Single replacements in a minibinder against the DnaK suppressor protein

The binder covered a largely helical surface of the DnaK suppressor protein from Actinomycetes. This surface ran from a cluster of glutamates and arginines, across a strip of leucine and alanine bordered by histidine and glutamine, to an arginine-rich patch near the C-terminus. All structures and binding outcomes described here were computed predictions, and none was measured experimentally.

Target sequence: MRPCGVEARLVVMEHHPSAPLLDERRRALLDELARVDGELRTVREAKTDGTDDDEHDPEGATMSTQWSHATGLRSAVVLQLEEVDGALARIAAGTYGTCTRCGRPISAGRLEARPSAPLCIDCARGTTG

Starting binder, 64 residues: NPPPDSENSPEFRYMKRIKREFERMQRFFKRKIEEAEKRGASLDELLFLRQMAVLTDQYFLNLI

Computed backbone of the complex, before any changes:
Amino acid sequence: MRPCGVEARLVVMEHHPSAPLLDERRRALLDELARVDGELRTVREAKTDGTDDDEHDPEGATMSTQWSHATGLRSAVVLQLEEVDGALARIAAGTYGTCTRCGRPISAGRLEARPSAPLCIDCARGTTG
Amino acid sequence: NPPPDSENSPEFRYMKRIKREFERMQRFFKRKIEEAEKRGASLDELLFLRQMAVLTDQYFLNLI
Repeated sequence: MRPCGVEARLVVMEHHPSAPLLDERRRALLDELARVDGELRTVREAKTDGTDDDEHDPEGATMSTQWSHATGLRSAVVLQLEEVDGALARIAAGTYGTCTRCGRPISAGRLEARPSAPLCIDCARGTTG
Repeated sequence: NPPPDSENSPEFRYMKRIKREFERMQRFFKRKIEEAEKRGASLDELLFLRQMAVLTDQYFLNLI
């Protein structure tokens, strides 16, 4: 295998064992993000279309709860998407499996359980000085 | 043959147990969400279930 430059990186991405899993996860997260963004618009429009008067809705609690759940869901999805995108970028750059903070290898067991992991366990838990 | 100690180590058995529970919870939430969708559950219930699924994923990922 002797590709050069950009072609070598594309070949690495195509043949990397974690790339298909990460791509599938990325697509699922993008689909979830699009869905939750649509749901946030629906919740916002229902609030505007209703009244300013929350006494007849038990209430504002229901709309506030939907908003809280949707924003929490969105935040978690964005966080996971950023991690997956970072992992795919590291595959393309040839640095996958190296802790982005300390430069040491990320254990094979950790990458098996969390293919998107950017940090070794020590850095993830803040134990590296 | 691979060394038996690597597959019998406390760390390997712990990791295997955590992965199994993680996959069990993923299937549990997937089924709960699908069942709720089929019965036409409210947006509030569907959002809550999906949020719980994602937070549960994060909880298990942080154990690893």

The binder's third helix supplied most of the interface, while its second helix and C-terminal residue met the target around Ala113. Each step made one replacement in the working design, meaning the best variant up to that point.

Step 1. V54K in the binder was predicted to weaken binding greatly. Val54, in the third helix, had rested against target Leu73 and Ala76, whereas the lysine variant could not be placed reliably on the target. A long, charged side chain probably suited this small nonpolar patch poorly, and Val54 was retained.

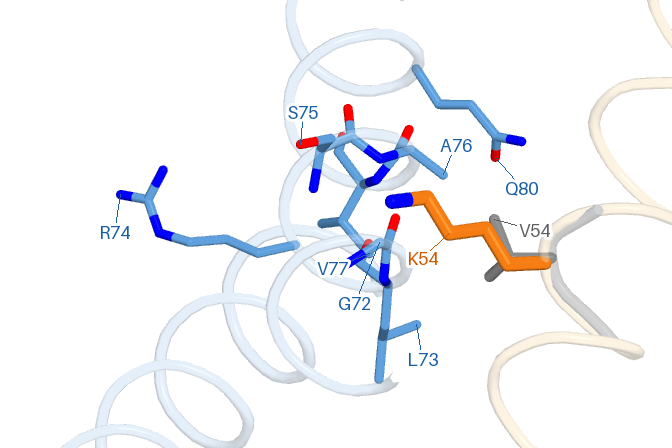
The V54K variant laid onto the earlier design's pose near target Leu73, Ala76 and Gln80, with the old side chain gray, the new one orange and target residues blue. Here and below, any dashes link polar atoms that lie close in one sampled model; a bond that most other predictions lack is treated as absent in the text.

Step 2. F12Y was computed to enhance affinity. Phe12, in the second helix, had made no persistent contact with the target, but tyrosine lay against target Gly109 and hydrogen-bonded to Glu112. Binder Asp5 also came into contact with target Ala108. The added hydroxyl plausibly let the ring reach a polar partner, and F12Y entered the working design.

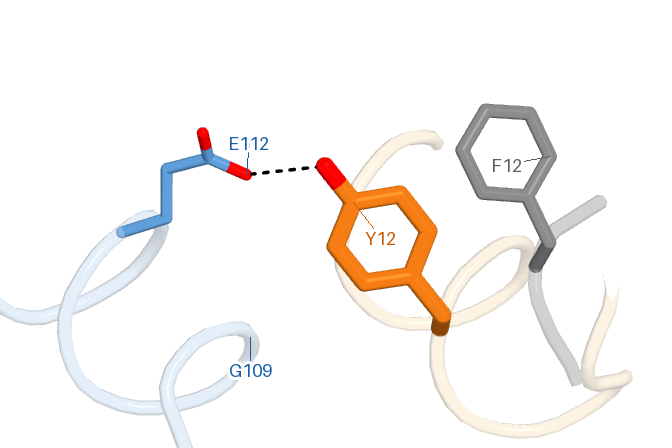
F12Y with target Gly109 and Glu112.

Step 3. Under D44S, modelled binding improved. Asp44, early in the third helix, had both hydrogen-bonded to and packed against target Gln66. Serine kept only the hydrogen bond, and the contact between binder Asp5 and target Ala108 disappeared. The contacts alone did not explain the gain, although a small neutral side chain may have served glutamine without the cost of partly desolvating a charge. D44S was carried forward.

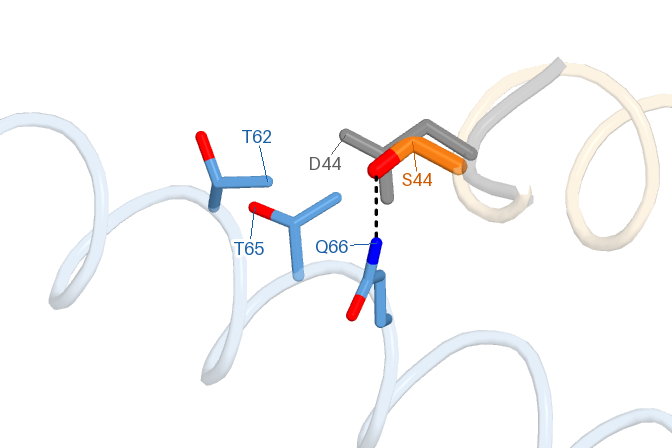
D44S with target Thr62, Thr65 and Gln66.

Step 4. The predicted effect of L47F, judged against the working design, was a large reduction in binding. Leu47 had reached from the third helix to target Gln66 and Ala70; with phenylalanine, no dependable binding arrangement emerged. The rigid ring was probably too bulky for the space between the helices, and leucine was kept.

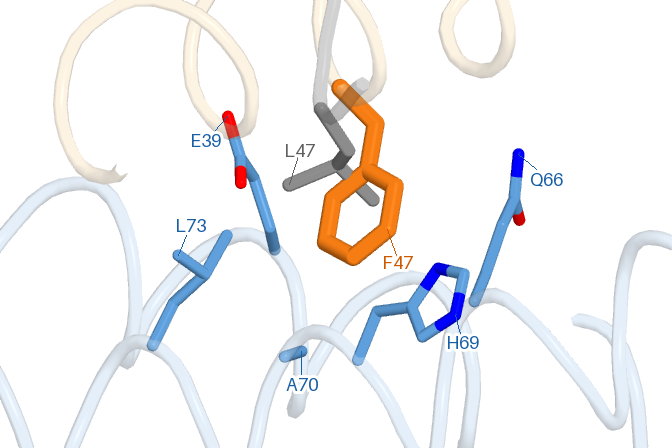
L47F with target Gln66, His69, Ala70 and Leu73.

Step 5. The N62Q variant was expected to bind more weakly than the working design. Neither amide at this position, late in the third helix, engaged the target steadily, but the hydrogen bond between binder Gln58 and target Gln80 was lost. This suggested an indirect effect of the replacement, which was not adopted.

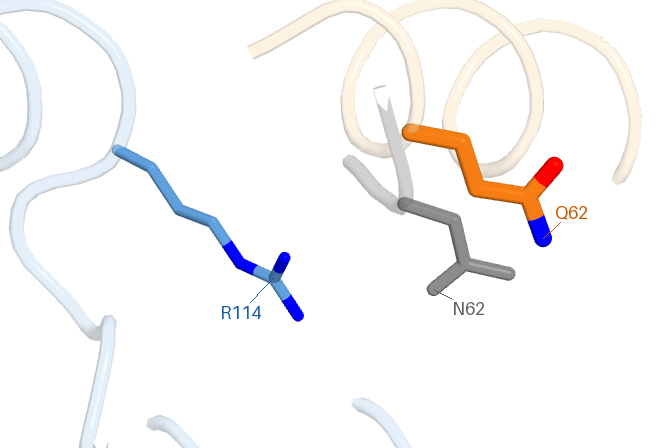
N62Q with target Arg114.

Step 6. L43D sharply weakened predicted binding. Leu43, near the start of the third helix, had leaned on target Glu39 and Gln66, and the aspartate variant had no well-defined position on the target. Loss of leucine's fit was the likely cause, perhaps compounded by a negative charge near Glu39. The working design was unchanged.

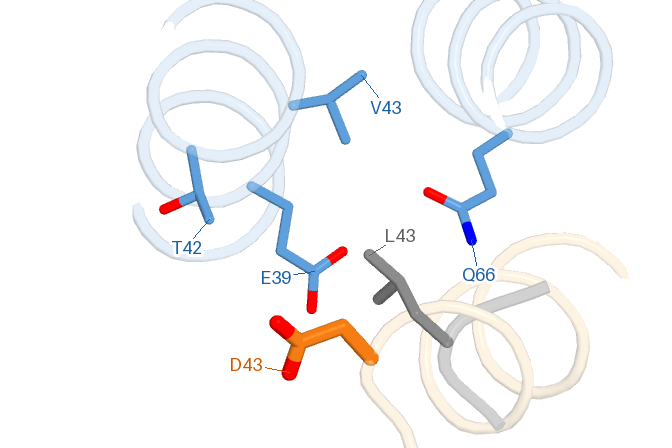
L43D with target Glu39, Val43 and Gln66.

Step 7. R50G was computed to reduce affinity severely. Arg50, midway along the third helix, had formed salt bridges with target Glu32 and Glu39 and packed against Arg35 and Leu73, despite the like charge of Arg35. The glycine variant yielded no trustworthy complex. Glycine could supply none of these side-chain interactions and may also have loosened the helix, so Arg50 stayed.

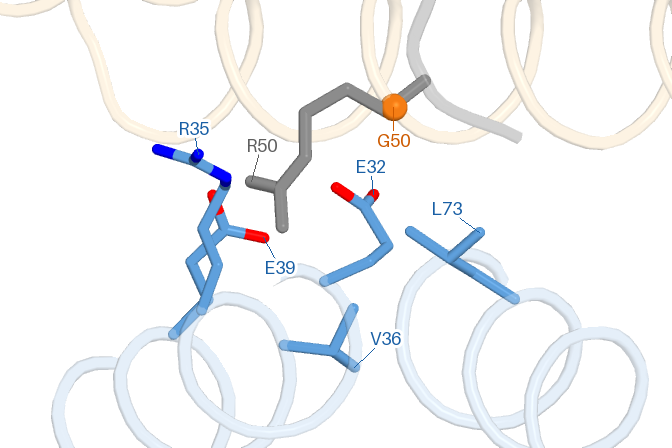
R50G with target Glu32, Arg35, Glu39 and Leu73.

Step 8. Under L43A, modelled binding was greatly impaired. Leucine's contacts with target Glu39 and Gln66 gave way to an uncertain placement of the binder. Because alanine is neutral and favors helices, the result pointed to lost side-chain packing, and implied that charge alone had not accounted for L43D. The variant was set aside.

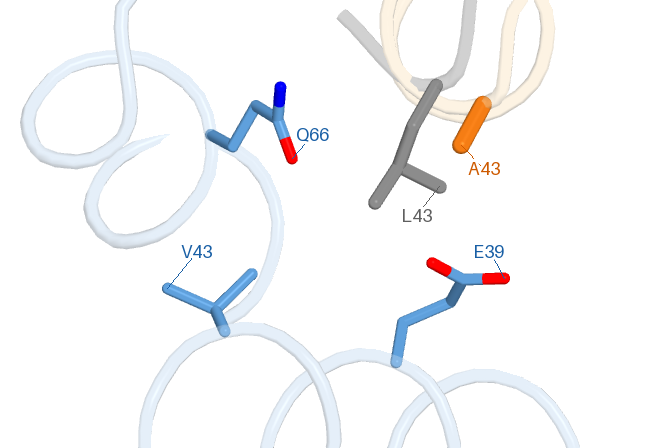
L43A with target Glu39, Val43 and Gln66.

Step 9. The predicted effect of L43F was a large loss of binding relative to the working design. No reliable complex was obtained with the ring replacing leucine beside target Glu39 and Gln66. Hydrophobic bulk therefore seemed insufficient, and the site appeared to depend on leucine's particular size and branched shape. Leu43 was retained.

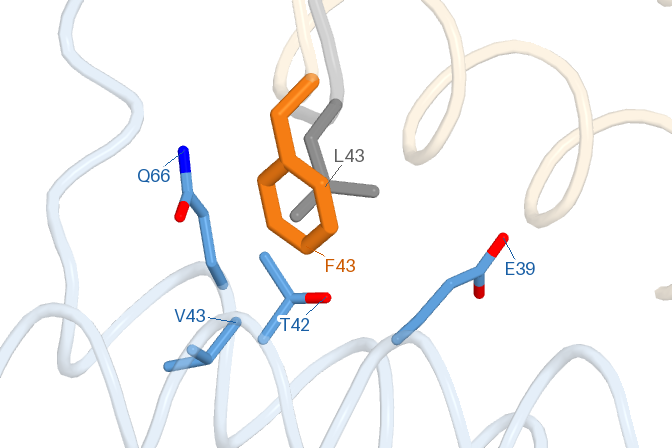
L43F with target Glu39, Thr42, Val43 and Gln66.

Step 10. For the I64Y variant, expected binding was far weaker than the working design's. The binder's terminal Ile64 had made a backbone hydrogen bond to target Arg110 and nestled against Arg110, Ala113 and Arg114. Tyrosine preserved all these contacts, which thus left the loss unexplained. The replacement was not kept.

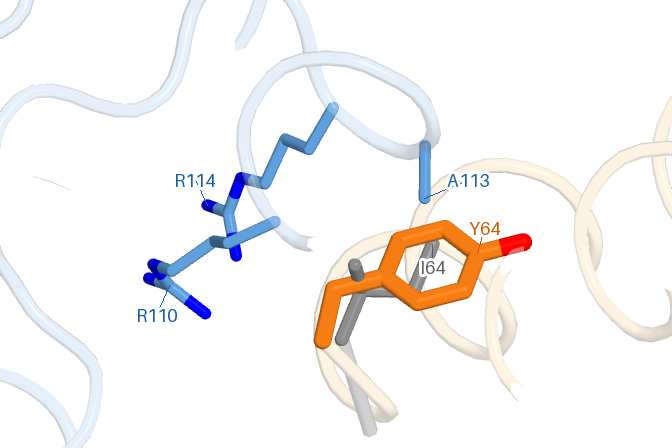
I64Y with target Arg110, Ala113 and Arg114.

Step 11. N62Y in the binder was predicted to weaken binding. Like asparagine, tyrosine formed no lasting contact with the target, so the interface offered no clear reason for the decline. Asn62 remained in place.

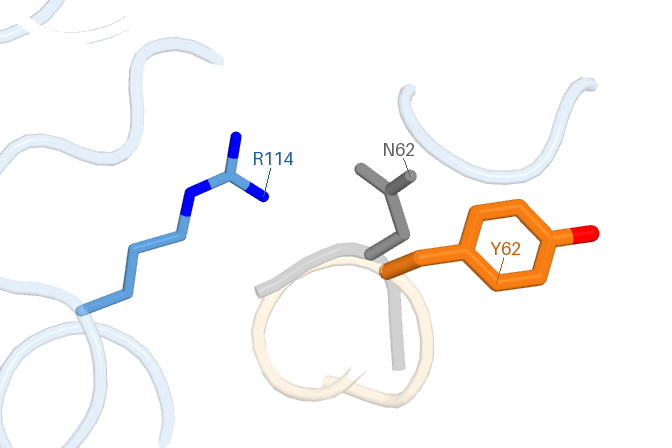
N62Y with target Arg114.

Step 12. Q58R was computed to be strongly affinity-reducing. Gln58, in the third helix, had hydrogen-bonded to target Gln80, whereas arginine only grazed Leu79 and Gln80. Binder Lys19 also lost its packing against target Glu112, and binder Asp57 its salt bridge with target Arg25. The longer, charged side chain may have shifted the binder as well as breaking the amide pairing, and it was discarded.

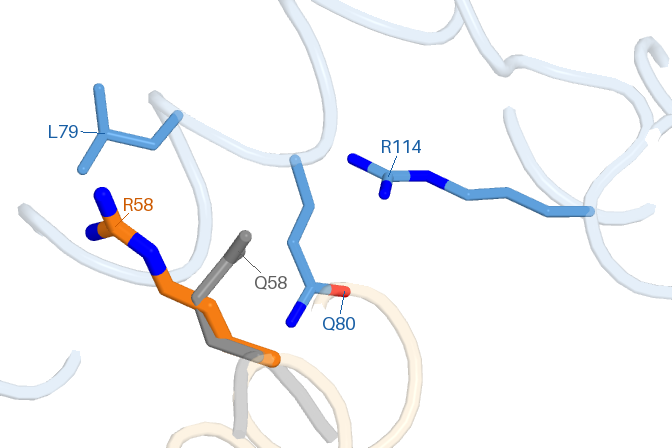
Q58R with target Leu79, Gln80 and Arg114.

Step 13. Under I64W, modelled binding was severely impaired. Tryptophan still touched target Arg110 but lost the backbone hydrogen bond to it, along with the packing against Ala113 and Arg114. Binder Asn62 gained a hydrogen bond to target Arg114, while binder Gln58 lost its bond to target Gln80. The terminal site seemed to suit a compact aliphatic group better than an aromatic one, and Ile64 was kept.

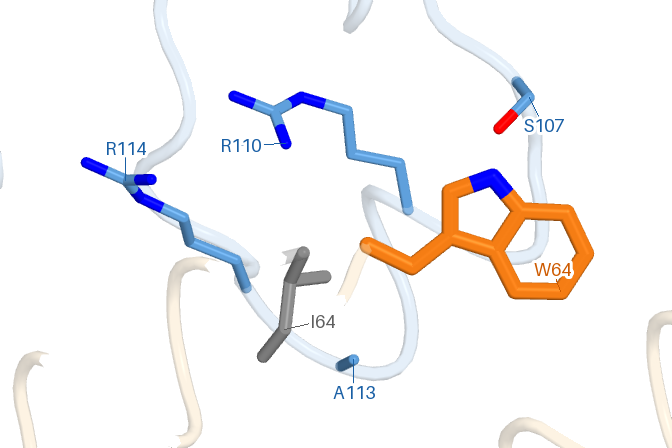
I64W with target Arg110, Ala113 and Arg114.

Step 14. The effect of D57E, judged against the working design, was a reduction in predicted binding. Both acids formed a salt bridge from the third helix to target Arg25, and binder Tyr12 gained packing against target Glu112. The contacts did not account for the decline, though the more flexible glutamate might have cost more to hold in place. Asp57 was retained.

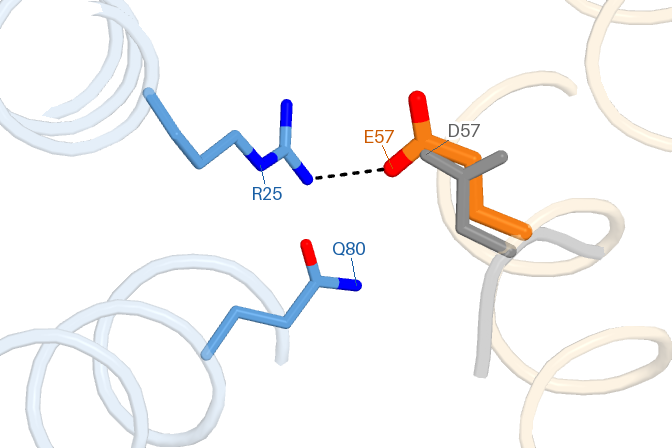
D57E with target Arg25 and Gln80.

Step 15. The Q51L variant was expected to bind more strongly than the working design. Gln51, in the middle of the third helix, had lain against target His69 and Leu73 without a hydrogen bond. Leucine kept both contacts and added Gly72. A nonpolar side chain probably matched this surface better, covering the shallow space left by glycine, and Q51L joined the working design.

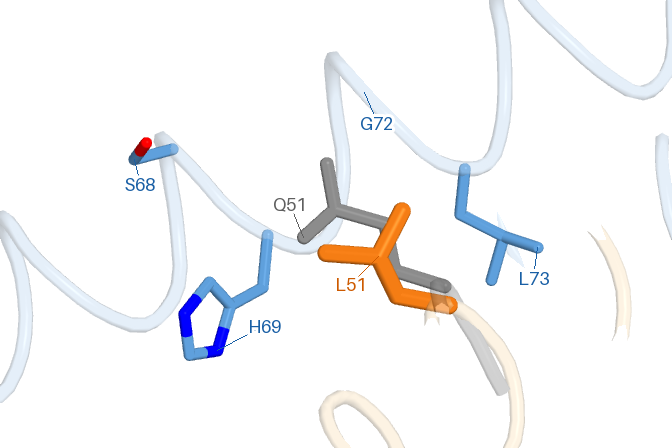
Q51L with target His69, Gly72 and Leu73.

Step 16. L63F weakened predicted binding. At the end of the third helix, leucine and phenylalanine each only brushed target Arg125, but the variant lost a hydrogen bond from binder Lys19 to the backbone of target Glu112. The ring may have disturbed the seating of the second helix, and it was not carried forward.

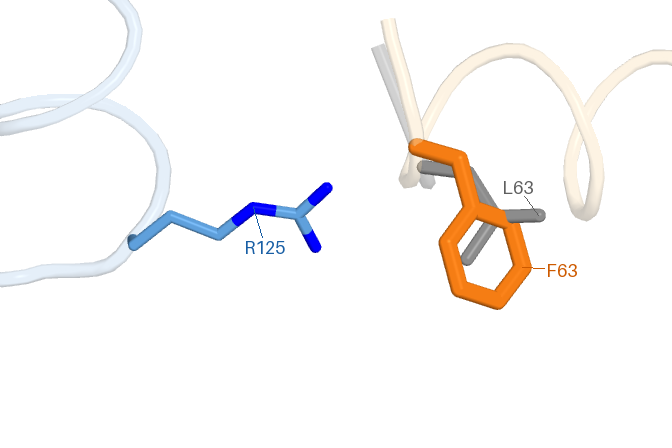
L63F with target Arg125.

Step 17. I64Y, now made in the design carrying Leu51, was computed to reduce affinity. Of isoleucine's contacts with target Arg110, Ala113 and Arg114, only the packing against Arg110 survived. Binder Tyr12 also left target Gly109, and binder Lys19 lost its hydrogen bond and packing with target Glu112. The penalty was milder than in step 10, but again suggested that an aromatic ring fitted poorly here. Ile64 remained.

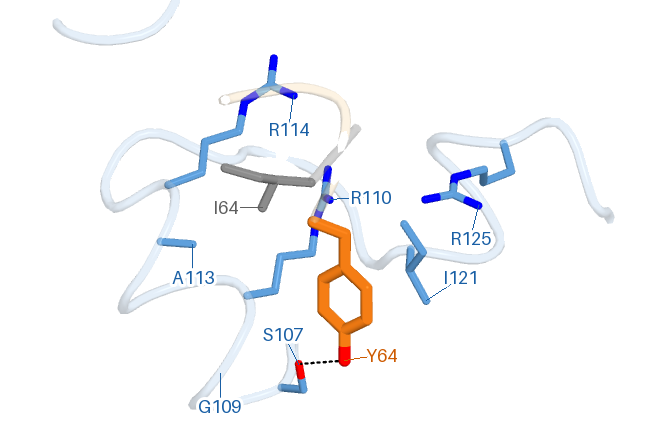
I64Y with target Gly109, Arg110, Ala113 and Arg114.

The best design in the series was F12Y+D44S+Q51L. It was predicted to bind far better than the starting design, and its interface was modelled with confidence.

Final binder: NPPPDSENSPEYRYMKRIKREFERMQRFFKRKIEEAEKRGASLSELLFLRLMAVLTDQYFLNLI

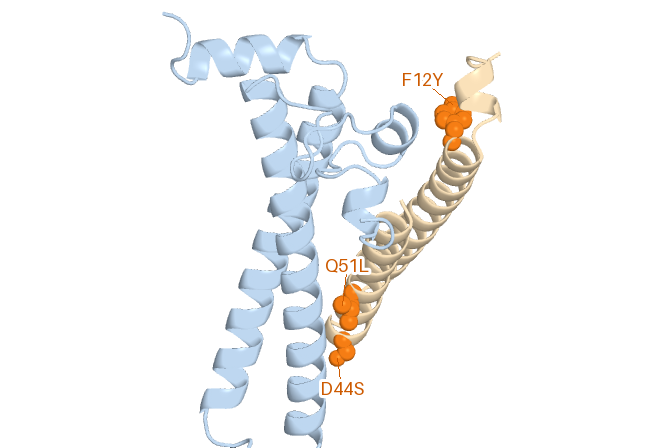
The whole final complex, with the target pale blue, the binder pale orange and the F12Y+D44S+Q51L side chains as orange spheres.

Overall, the predictions favored a binder helix presenting closely fitted aliphatic side chains: Leu43 against target Glu39 and Gln66, followed by Leu47, Leu51 and Val54 along the target helix from Gln66 to Ala76. Around this strip they favored matched polar partners, with binder Arg50 bridging target Glu32 and Glu39, the short Asp57 facing target Arg25, Gln58 pairing with target Gln80, and a small neutral Ser44 at target Gln66. At the target patch from Gly109 to Arg114, they favored tyrosine at binder position 12 and a compact terminal Ile64. The replacements to avoid, by their large predicted cost, were aromatic rings at binder positions 43, 47 and 64, a small or acidic residue at 43, positive charge at 54 or 58, and removal of the Arg50 side chain. Larger residues at 62 and 63 were also disfavored, although those positions made little contact with the target.